Scientist: The target is the cell division protein SepF from Acidimicrobiales.

Its sequence is: MSNTVRTLPPESTGTVRPLQPAATAKPSTVTPKSFNDVQEMADRFKGKQPVIVNLQGVDAELSRRIIDFASGVCYGGAGQMERITHQVYLLTPSDVEVSDEDRRYLGD

The starting minibinder is: MSEKELKKLRFKAFSDFLDKFFEKFQKAQEEIAEEKKKAGEDVSEDEIENEAADEIRDAFYETLEEFIKIVKKFEEKEKKS

Here is the predicted structure of the unmutated complex.
Amino acid sequence: MSNTVRTLPPESTGTVRPLQPAATAKPSTVTPKSFNDVQEMADRFKGKQPVIVNLQGVDAELSRRIIDFASGVCYGGAGQMERITHQVYLLTPSDVEVSDEDRRYLGD
Amino acid sequence: MSEKELKKLRFKAFSDFLDKFFEKFQKAQEEIAEEKKKAGEDVSEDEIENEAADEIRDAFYETLEEFIKIVKKFEEKEKKS
């Protein structure tokens, strides 16, 4: 013997096990202080990790540069960009979901 | 090619596009920093980064639009076959 009892996942809760959107991923927060900080945002996006970009306290010119770049990243990657609140944005790669609970948890 | 494989290929190509963009961004920062050093200017890293970002901003969007055109054309071909 092999451990042959793979036939029984009696995980018989029988309830609808959520089909994991495999990609319920915890977002991480980037608080950019310069344009170079968007590379971390892009690296996480390439890794299929959602990113919260916190622009509160960032001056208008840098904010515009970052928003323009972030929107281009989402456009090219077929992801989504949404404003969570004033000057806080969530970038979500394609095929990835972020729960409402996770959004609120990371909203320091 | 399956739809899933096509999505993976597109995302990989976009990842490569971003890598090349950041290589150019880094190179622009290095060139600006060298020019400022030769001129005897003492500027912050943030000033260098912002200047480099402004210099390559239009190129980013132009190449991104071209990337999207190529991807859409490729995707349309795959759907026809």
């Amino acid at each position: 013997m092999s451990n042959t009892v793979r036939t029984l996942p009696p995980e018989s809760t029988g309830t609808v096990r959520p089909l994991q959107p495999a990609a319920t991923a915890k977002p991480s927060t980037v608080t950019p202080k310069s344009f170079n900080d968007v590379q971390e945002m892009a690296d996480r996006f390439k890794g299929k990790q959602p990113v919260i970009v916190n622009l509160q306290g960032v001056d208008a010119e840098l904010s515009r540069r970052i928003i323009d770049f972030a929107s281009g990243v989402c456009y090219g990657g077929a992801g989504q960009m949404e404003r969570i609140t004033h000057q806080v944005y969530l970038l979500t790669p394609s095929d990835v979901e972020v729960s409402d609970e996770d959004r609120r948890y990371l909203g320091d | 090619m399956s739809e899933k494989e096509l999505k993976k290929l597109r995302f990989k190509a976009f990842s490569d596009f971003l890598d090349k963009f950041f290589e150019k961004f880094q190179k622009a920062q290095e060139e600006i920093a060298e020019e400022k050093k030769k001129a005897g200017e003492d500027v912050s890293e943030d000033e260098i980064e912002n200047e480099a970002a402004d210099e390559i901003r239009d190129a980013f969007y132009e190449t991104l639009e071209e990337f999207i055109k190529i991807v859409k054309k490729f995707e349309e071909k795959e759907k026809k076959s």

Colleague: Every statement about binding here rests on a prediction, with structures and outcomes computed rather than measured.

Scientist: The first step is A53R, in the binder's second helix. What happens?

Colleague: Computed binding goes down sharply. Binder Ala53 rests against target Phe35, and with arginine there the binder can no longer be placed reliably. There are no new contacts to interpret, though a positive charge near target Arg65 may be unwelcome.

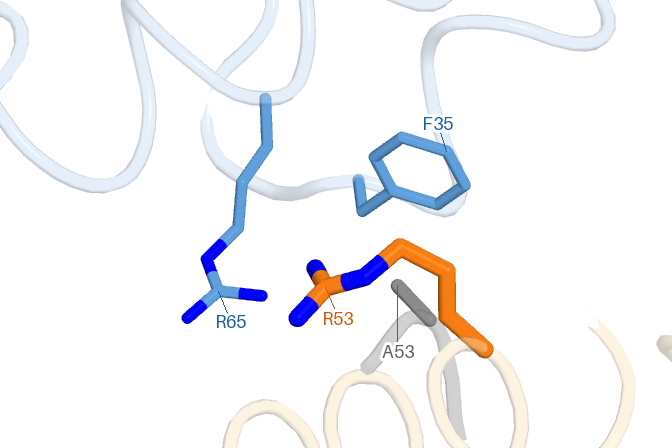
A53R beside target Phe35 and Arg65, with the old side chain gray, the new one orange and target residues blue. Here and below, any dashes link polar atoms that lie close in one sampled model; the text goes by what most predictions agree on, which may be fewer bonds.

Scientist: What about F60H, further along that helix?

Colleague: It is expected to hurt badly. Binder Phe60 lies against target Phe69, while the histidine variant has no dependable bound arrangement. A smaller, more polar ring probably suits this hydrophobic patch poorly.

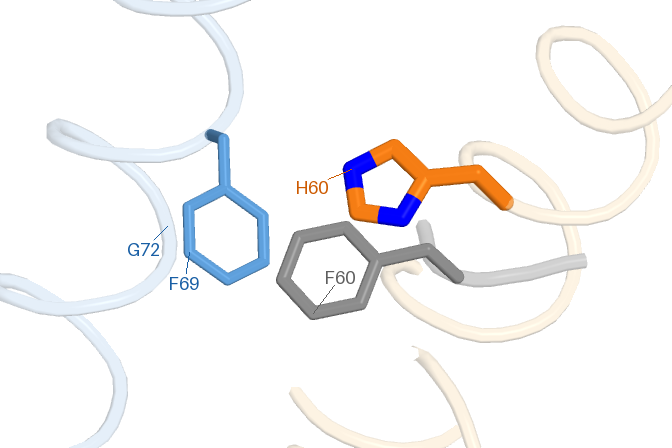
F60H with target Phe69 and Gly72.

Scientist: How does K7L+R10H+E65N fare, spanning both helices?

Colleague: It is a far poorer predicted binder, so the starting design remains the template. Originally, binder Lys7 grazes target Asp95, Arg10 grazes target Tyr75, Gly76 and Ala78, and Glu65 just reaches target Tyr75. The variant's placement is uncertain, and those faint contacts neither explain the loss nor single out a change.

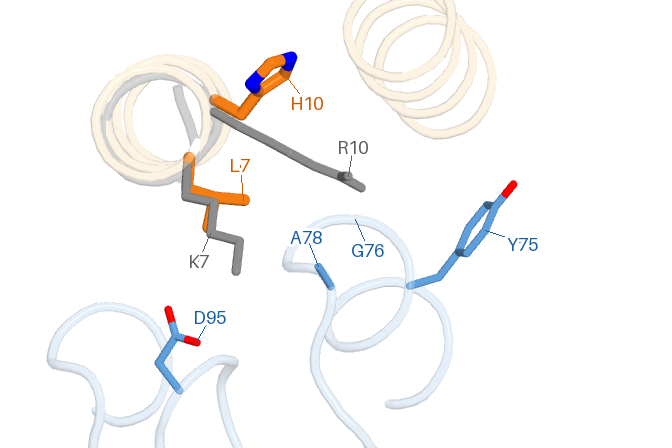
K7L and R10H overlaid on the earlier pose, with target Tyr75, Gly76, Ala78 and Asp95.

Scientist: And F11S+D46F+E65F?

Colleague: Computed binding is about level, and the template stays. In the first helix, binder Phe11 leans on target Phe45, Lys46 and Lys48, whereas serine only brushes Lys48. In the second, the new Phe46 meets target Ser34 and Leu62, and Phe65 meets target Tyr75, where the acids made little contact. Gains may offset a loss, but this step cannot separate them.

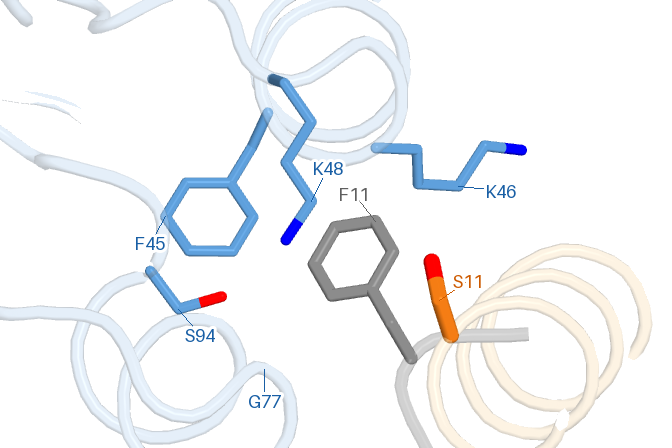
F11S with target Phe45, Lys46, Lys48, Gly77 and Ser94.

Scientist: What does E49K do, early in the second helix?

Colleague: The predicted effect is negative. Binder Glu49 hydrogen-bonds to target Ser34 and sits against Asn36, and lysine keeps only the Asn36 contact. Binder Arg10 gains bonds to the backbone of target Tyr75 and Gly76, without rescuing the design. Position 49 may need a hydrogen-bond acceptor, which lysine's side chain lacks.

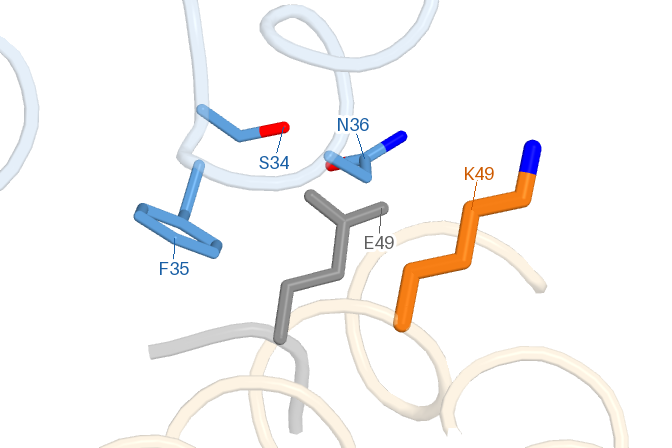
E49K with target Ser34, Phe35 and Asn36.

Scientist: And E49Q at the same position?

Colleague: That is expected to help, and it becomes the template. Binder Gln49 keeps the bond to target Ser34 and the contact with Asn36, and adds hydrogen bonds to the backbone of Phe35 and Asn36. A neutral amide can both donate and accept, which plausibly suits this spot where a target loop enters a helix.

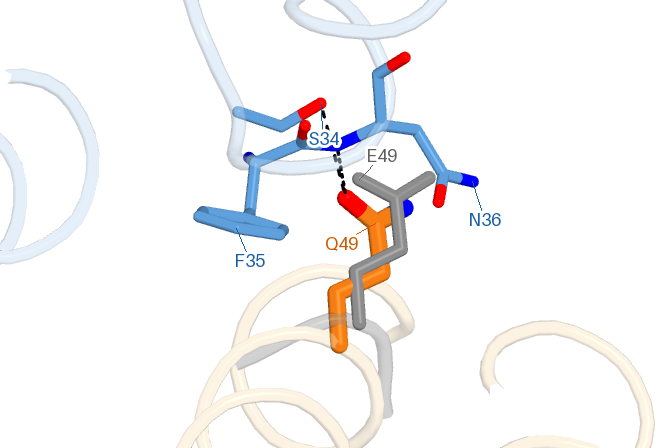
E49Q with target Ser34, Phe35 and Asn36.

Scientist: How does L64V, in the second helix, compare with that template?

Colleague: It is inferior by the score. Binder Leu64 spans target Gly72 and Tyr75, but valine reaches only Tyr75. Glycine leaves a hollow on a helix surface, and the longer leucine probably fills it better.

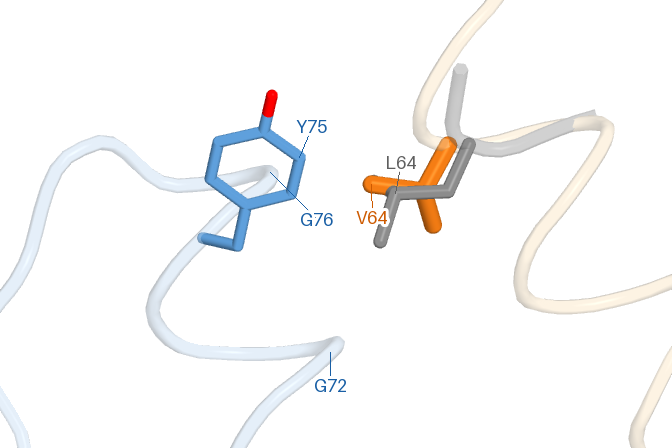
L64V with target Gly72, Tyr75 and Gly76, the old binder overlaid on the new pose.

Scientist: One helical turn on, what about I68Y?

Colleague: Computed binding goes down. Both side chains lie against target Tyr75, and the variant even adds contacts from binder Phe11 to target Gly77 and from binder Phe67 to target Gly76. The contacts do not explain the decline.

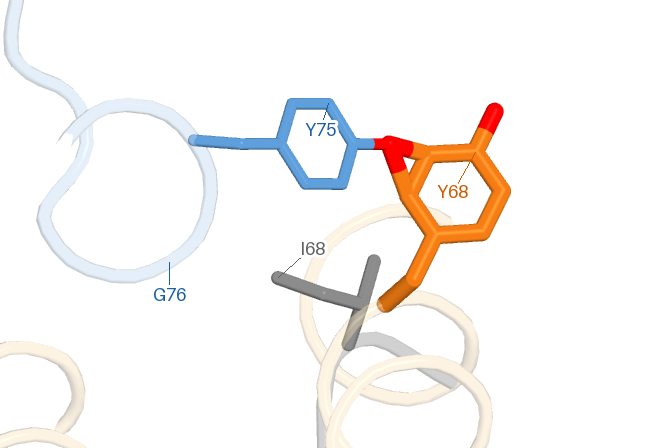
I68Y with target Tyr75 and Gly76.

Scientist: What comes of A53Y?

Colleague: It gives a better predicted binder and joins Gln49 in the template. Where alanine touches only target Phe35, binder Tyr53 nestles among Phe35, Arg65, Asp68 and Phe69, hydrogen-bonding to Asp68 and the backbone of Phe69. Binder Tyr61 also gains contact and a backbone bond with target Gly72, and binder Leu64 reaches target Gly76. There is evidently room here, so arginine's trouble is more likely charge or shape than bulk.

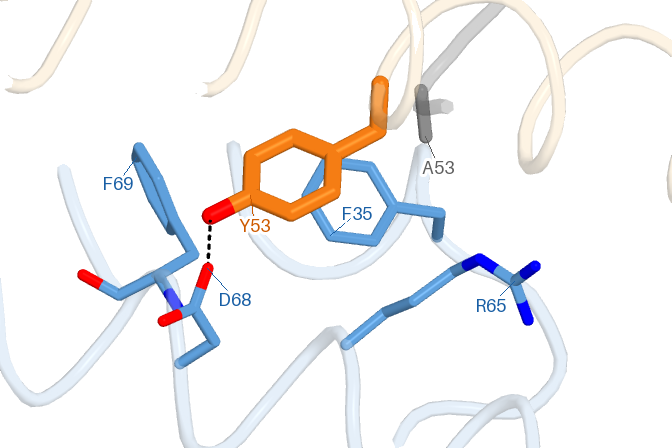
A53Y with target Phe35, Arg65, Asp68 and Phe69.

Scientist: The next step is F11Q+Q49L+E65Y. How does it do?

Colleague: The combination is expected to hurt. Binder Gln11 trades the ring's broad contact with target Phe45, Lys46, Lys48, Gly77 and Pro93 for a hydrogen bond to Ser94. Binder Leu49 loses the bonds to target Ser34, Phe35 and Asn36, and binder Tyr65 only skims target Tyr75, to which glutamate was bonded. The bond from binder Gln29 to target Asn36 also disappears. Any of these losses could contribute.

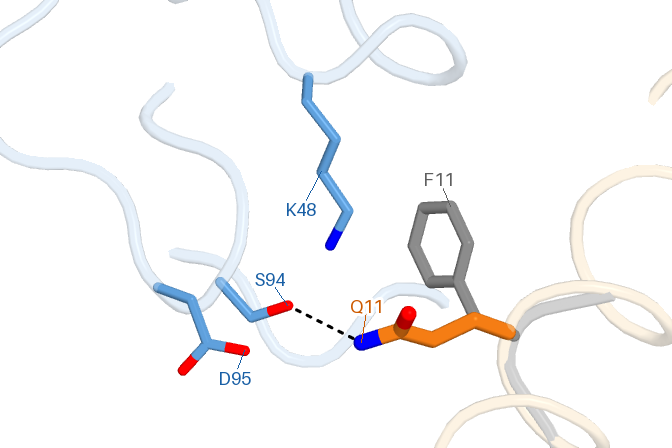
F11Q with target Lys48, Ser94 and Asp95, the old binder overlaid on the new pose.

Scientist: What about F14T, in the first helix?

Colleague: Its predicted effect is negative. Like phenylalanine, binder Thr14 contacts target Val73, Gly76 and Gly77, and it adds backbone hydrogen bonds to those glycines. However, binder Tyr53 loses its packing against target Asp68 and its bond to Phe69, and binder Tyr61 loses its bond to target Gly72. The large ring may help seat the whole binder.

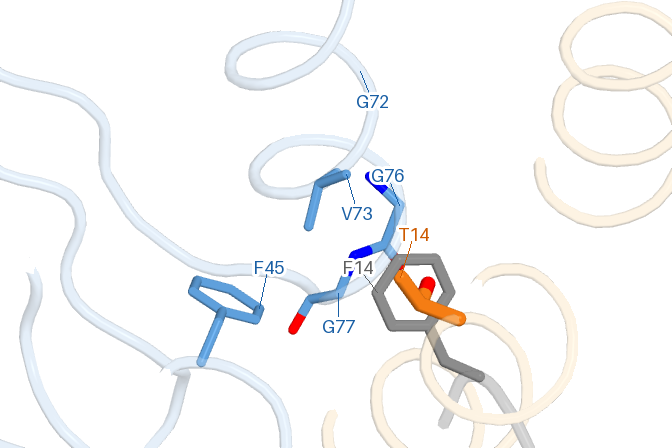
F14T with target Phe45, Gly72, Val73, Gly76 and Gly77.

Scientist: And N50V, in the second helix?

Colleague: Computed binding is essentially unchanged, so the template keeps Asn50. Either residue rests against target Arg65, suggesting that the amide is dispensable. Elsewhere, binder Tyr61 gains a hydrogen bond to target Ser71, while binder Tyr53 loses packing against target Asp68.

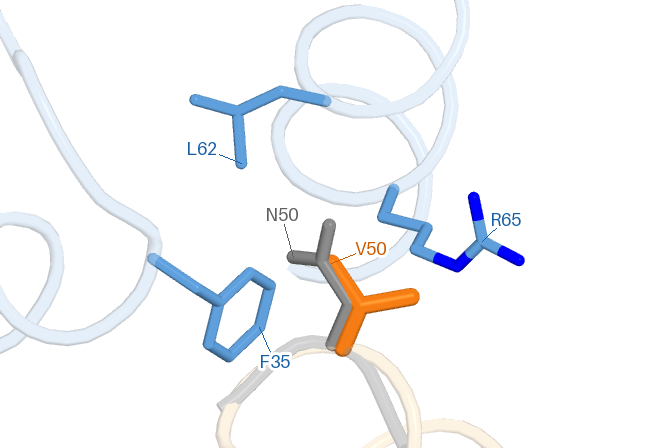
N50V with target Phe35, Leu62 and Arg65.

Scientist: F21Y adds a hydroxyl in the first helix. What follows?

Colleague: The result is a poorer predicted binder. Either ring meets target Phe69, and binder Tyr61 gains hydrogen bonds to target Asp68 and Ser71, so the contacts offer no clear cause. One possibility is the cost of putting a hydroxyl in nonpolar surroundings.

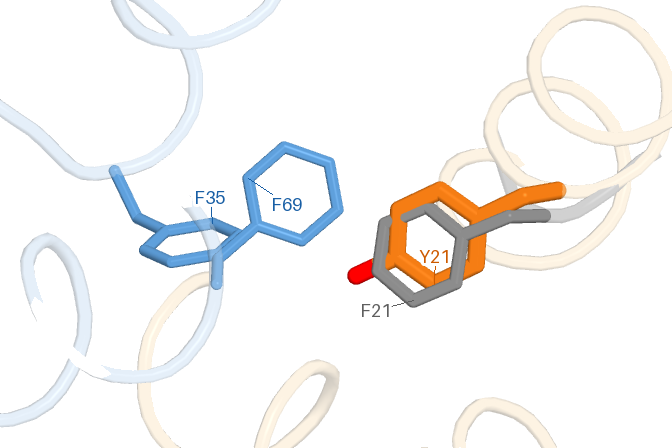
F21Y with target Phe35 and Phe69.

Scientist: How does F14L turn out?

Colleague: By the score, it is inferior. Binder Leu14 touches target Phe45 and Gly76 but gives up Val73 and Gly77. Binder Arg10 gains backbone bonds to target Tyr75 and Gly76, apparently without compensating. Since threonine also falls short, this position seems to favor a broad aromatic face.

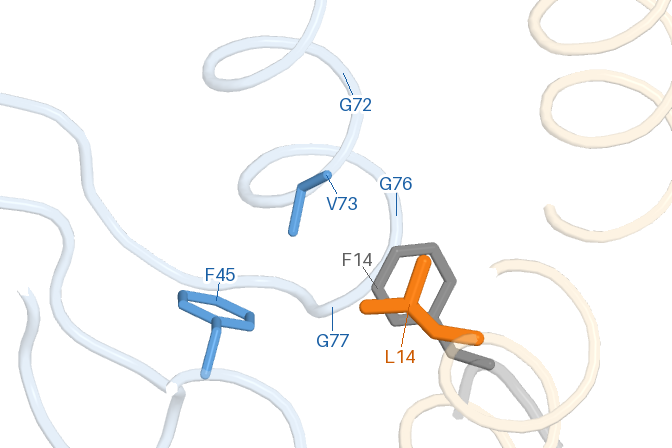
F14L with target Phe45, Gly72, Val73, Gly76 and Gly77.

Scientist: And F21D?

Colleague: Computed binding drops. Binder Asp21 scarcely reaches target Phe69, the ring's former partner, and binder Glu65 stops packing against target Tyr75. Together with the tyrosine result, this suggests that position 21 prefers a wholly nonpolar side chain.

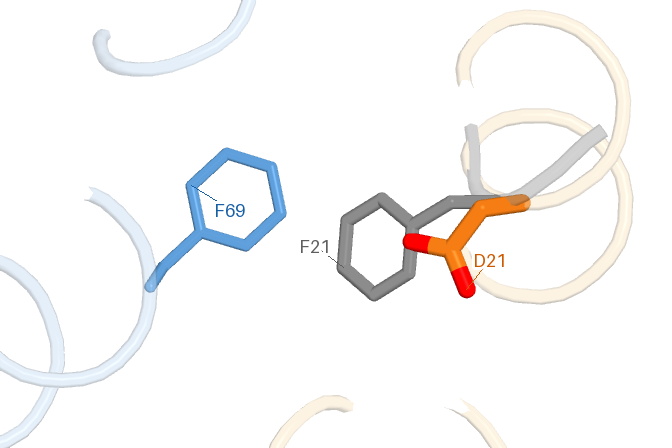
F21D with target Phe69, the old binder overlaid on the new pose.

Scientist: What does F11W+Y61F+E65R do?

Colleague: Computed binding goes up, and all three changes enter the template. Binder Trp11 still covers target Phe45, Lys46, Lys48 and Gly77, losing Pro93 but bonding to the backbone of Lys46, as its ring NH allows. Binder Phe61 gives up tyrosine's backbone bonds to target Asp68 and Gly72, yet lies against both. Binder Arg65 loses glutamate's bond to target Tyr75 and hardly reaches it. Target Gly76 gains a backbone bond from binder Arg10 and loses contact with binder Leu64. No single change can be given the credit.

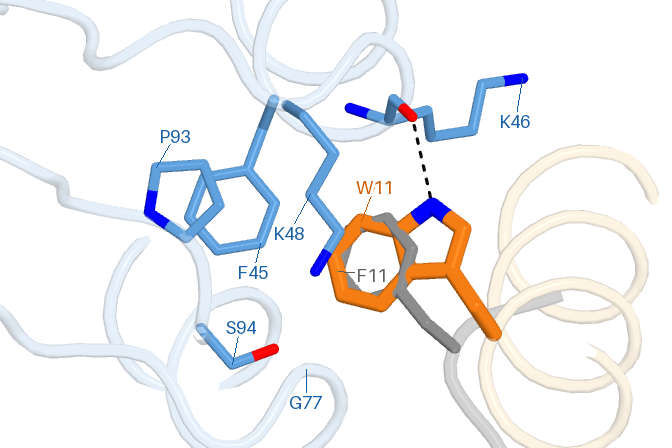
F11W with target Phe45, Lys46, Lys48, Gly77, Pro93 and Ser94.

Scientist: What about R10H alone, in the first helix?

Colleague: The predicted effect is neutral, and binder Arg10 stays. Histidine makes the same kind of hydrogen bond to the backbone of target Gly76. This hints that R10H alone does not account for the earlier large loss, although the template is now different.

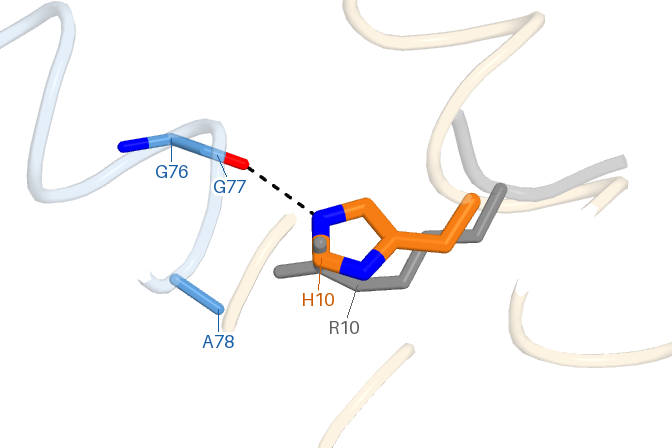
R10H with target Gly76, Gly77 and Ala78.

Scientist: And R10H+F25L+V43L?

Colleague: It is roughly equal by the score and is not carried forward. Binder His10 again bonds to target Gly76. In the first helix, Leu25 keeps the ring's contact with target Phe35 but loses Asn36. Binder position 43 lies in a loop, with no lasting target contact either way.

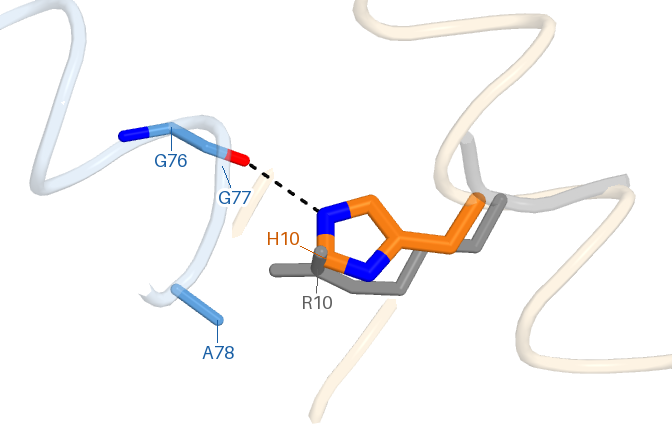
R10H, from the combined step, with target Gly76, Gly77 and Ala78.

Scientist: What happens with S15V, in the first helix?

Colleague: Computed binding holds steady, and the template keeps Ser15. Serine and valine both sit against target Lys46, so the hydroxyl appears to add little.

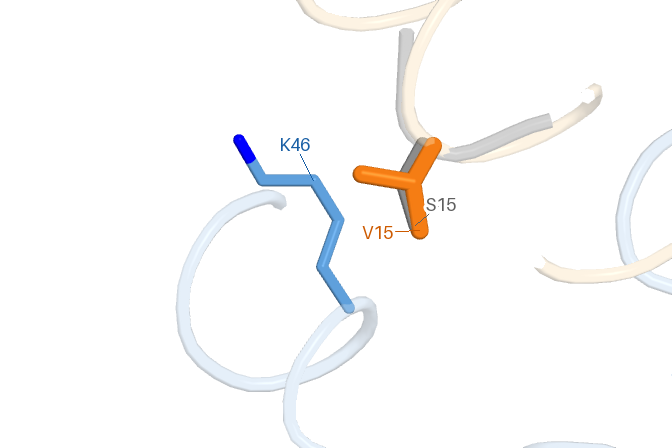
S15V with target Lys46.

Scientist: Which design is best overall?

Colleague: The one carrying F11W+E49Q+A53Y+Y61F+E65R. It is a far better predicted binder than the start, with a confidently modelled interface.

Its sequence is: MSEKELKKLRWKAFSDFLDKFFEKFQKAQEEIAEEKKKAGEDVSEDEIQNEAYDEIRDAFFETLREFIKIVKKFEEKEKKS

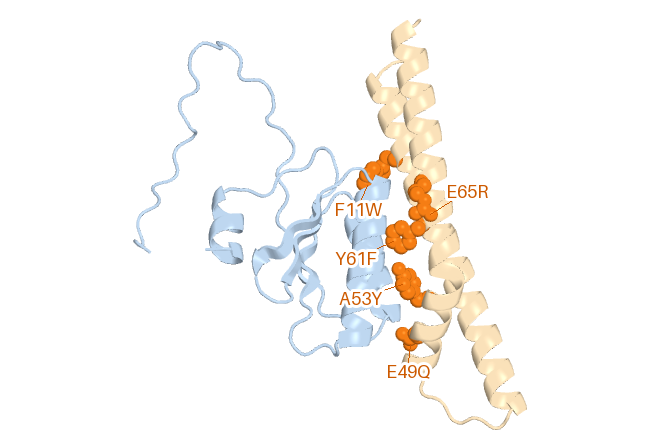
The final complex, with the target pale blue, the binder pale orange and side chains that differ from the start as orange spheres.

Scientist: So what does this target want from a binder?

Colleague: The predictions favor an aromatic core around target Phe35 and Phe69, supplied by binder Phe21, Phe60 and the untested Phe22, with Tyr53 adding both a ring and hydrogen bonds. Along the target's glycine-rich stretch from Gly72 to Gly77, they favor binder Phe14, Leu64 and Ile68. Binder Trp11 and Phe61 fit well, though their support comes only as a group with Arg65.

At the polar edge, they favor a neutral amide at binder position 49, bonding to target Ser34 and the neighboring backbone. The modelled salt bridges join binder Lys7, Asp19, Asp54 and Arg57 to target Asp95, Lys46, Arg65 and Asp68, respectively, but none is tested alone. Binder positions 10, 15, 25, 43 and 50 appear to tolerate the replacements tried.

The predictions argue against positive charge at binder positions 49 and 53, more polar side chains at 21 and 60, smaller ones at 14 and 64, and tyrosine at 68. They favor extra hydrogen bonds mainly when the hydrophobic packing is preserved.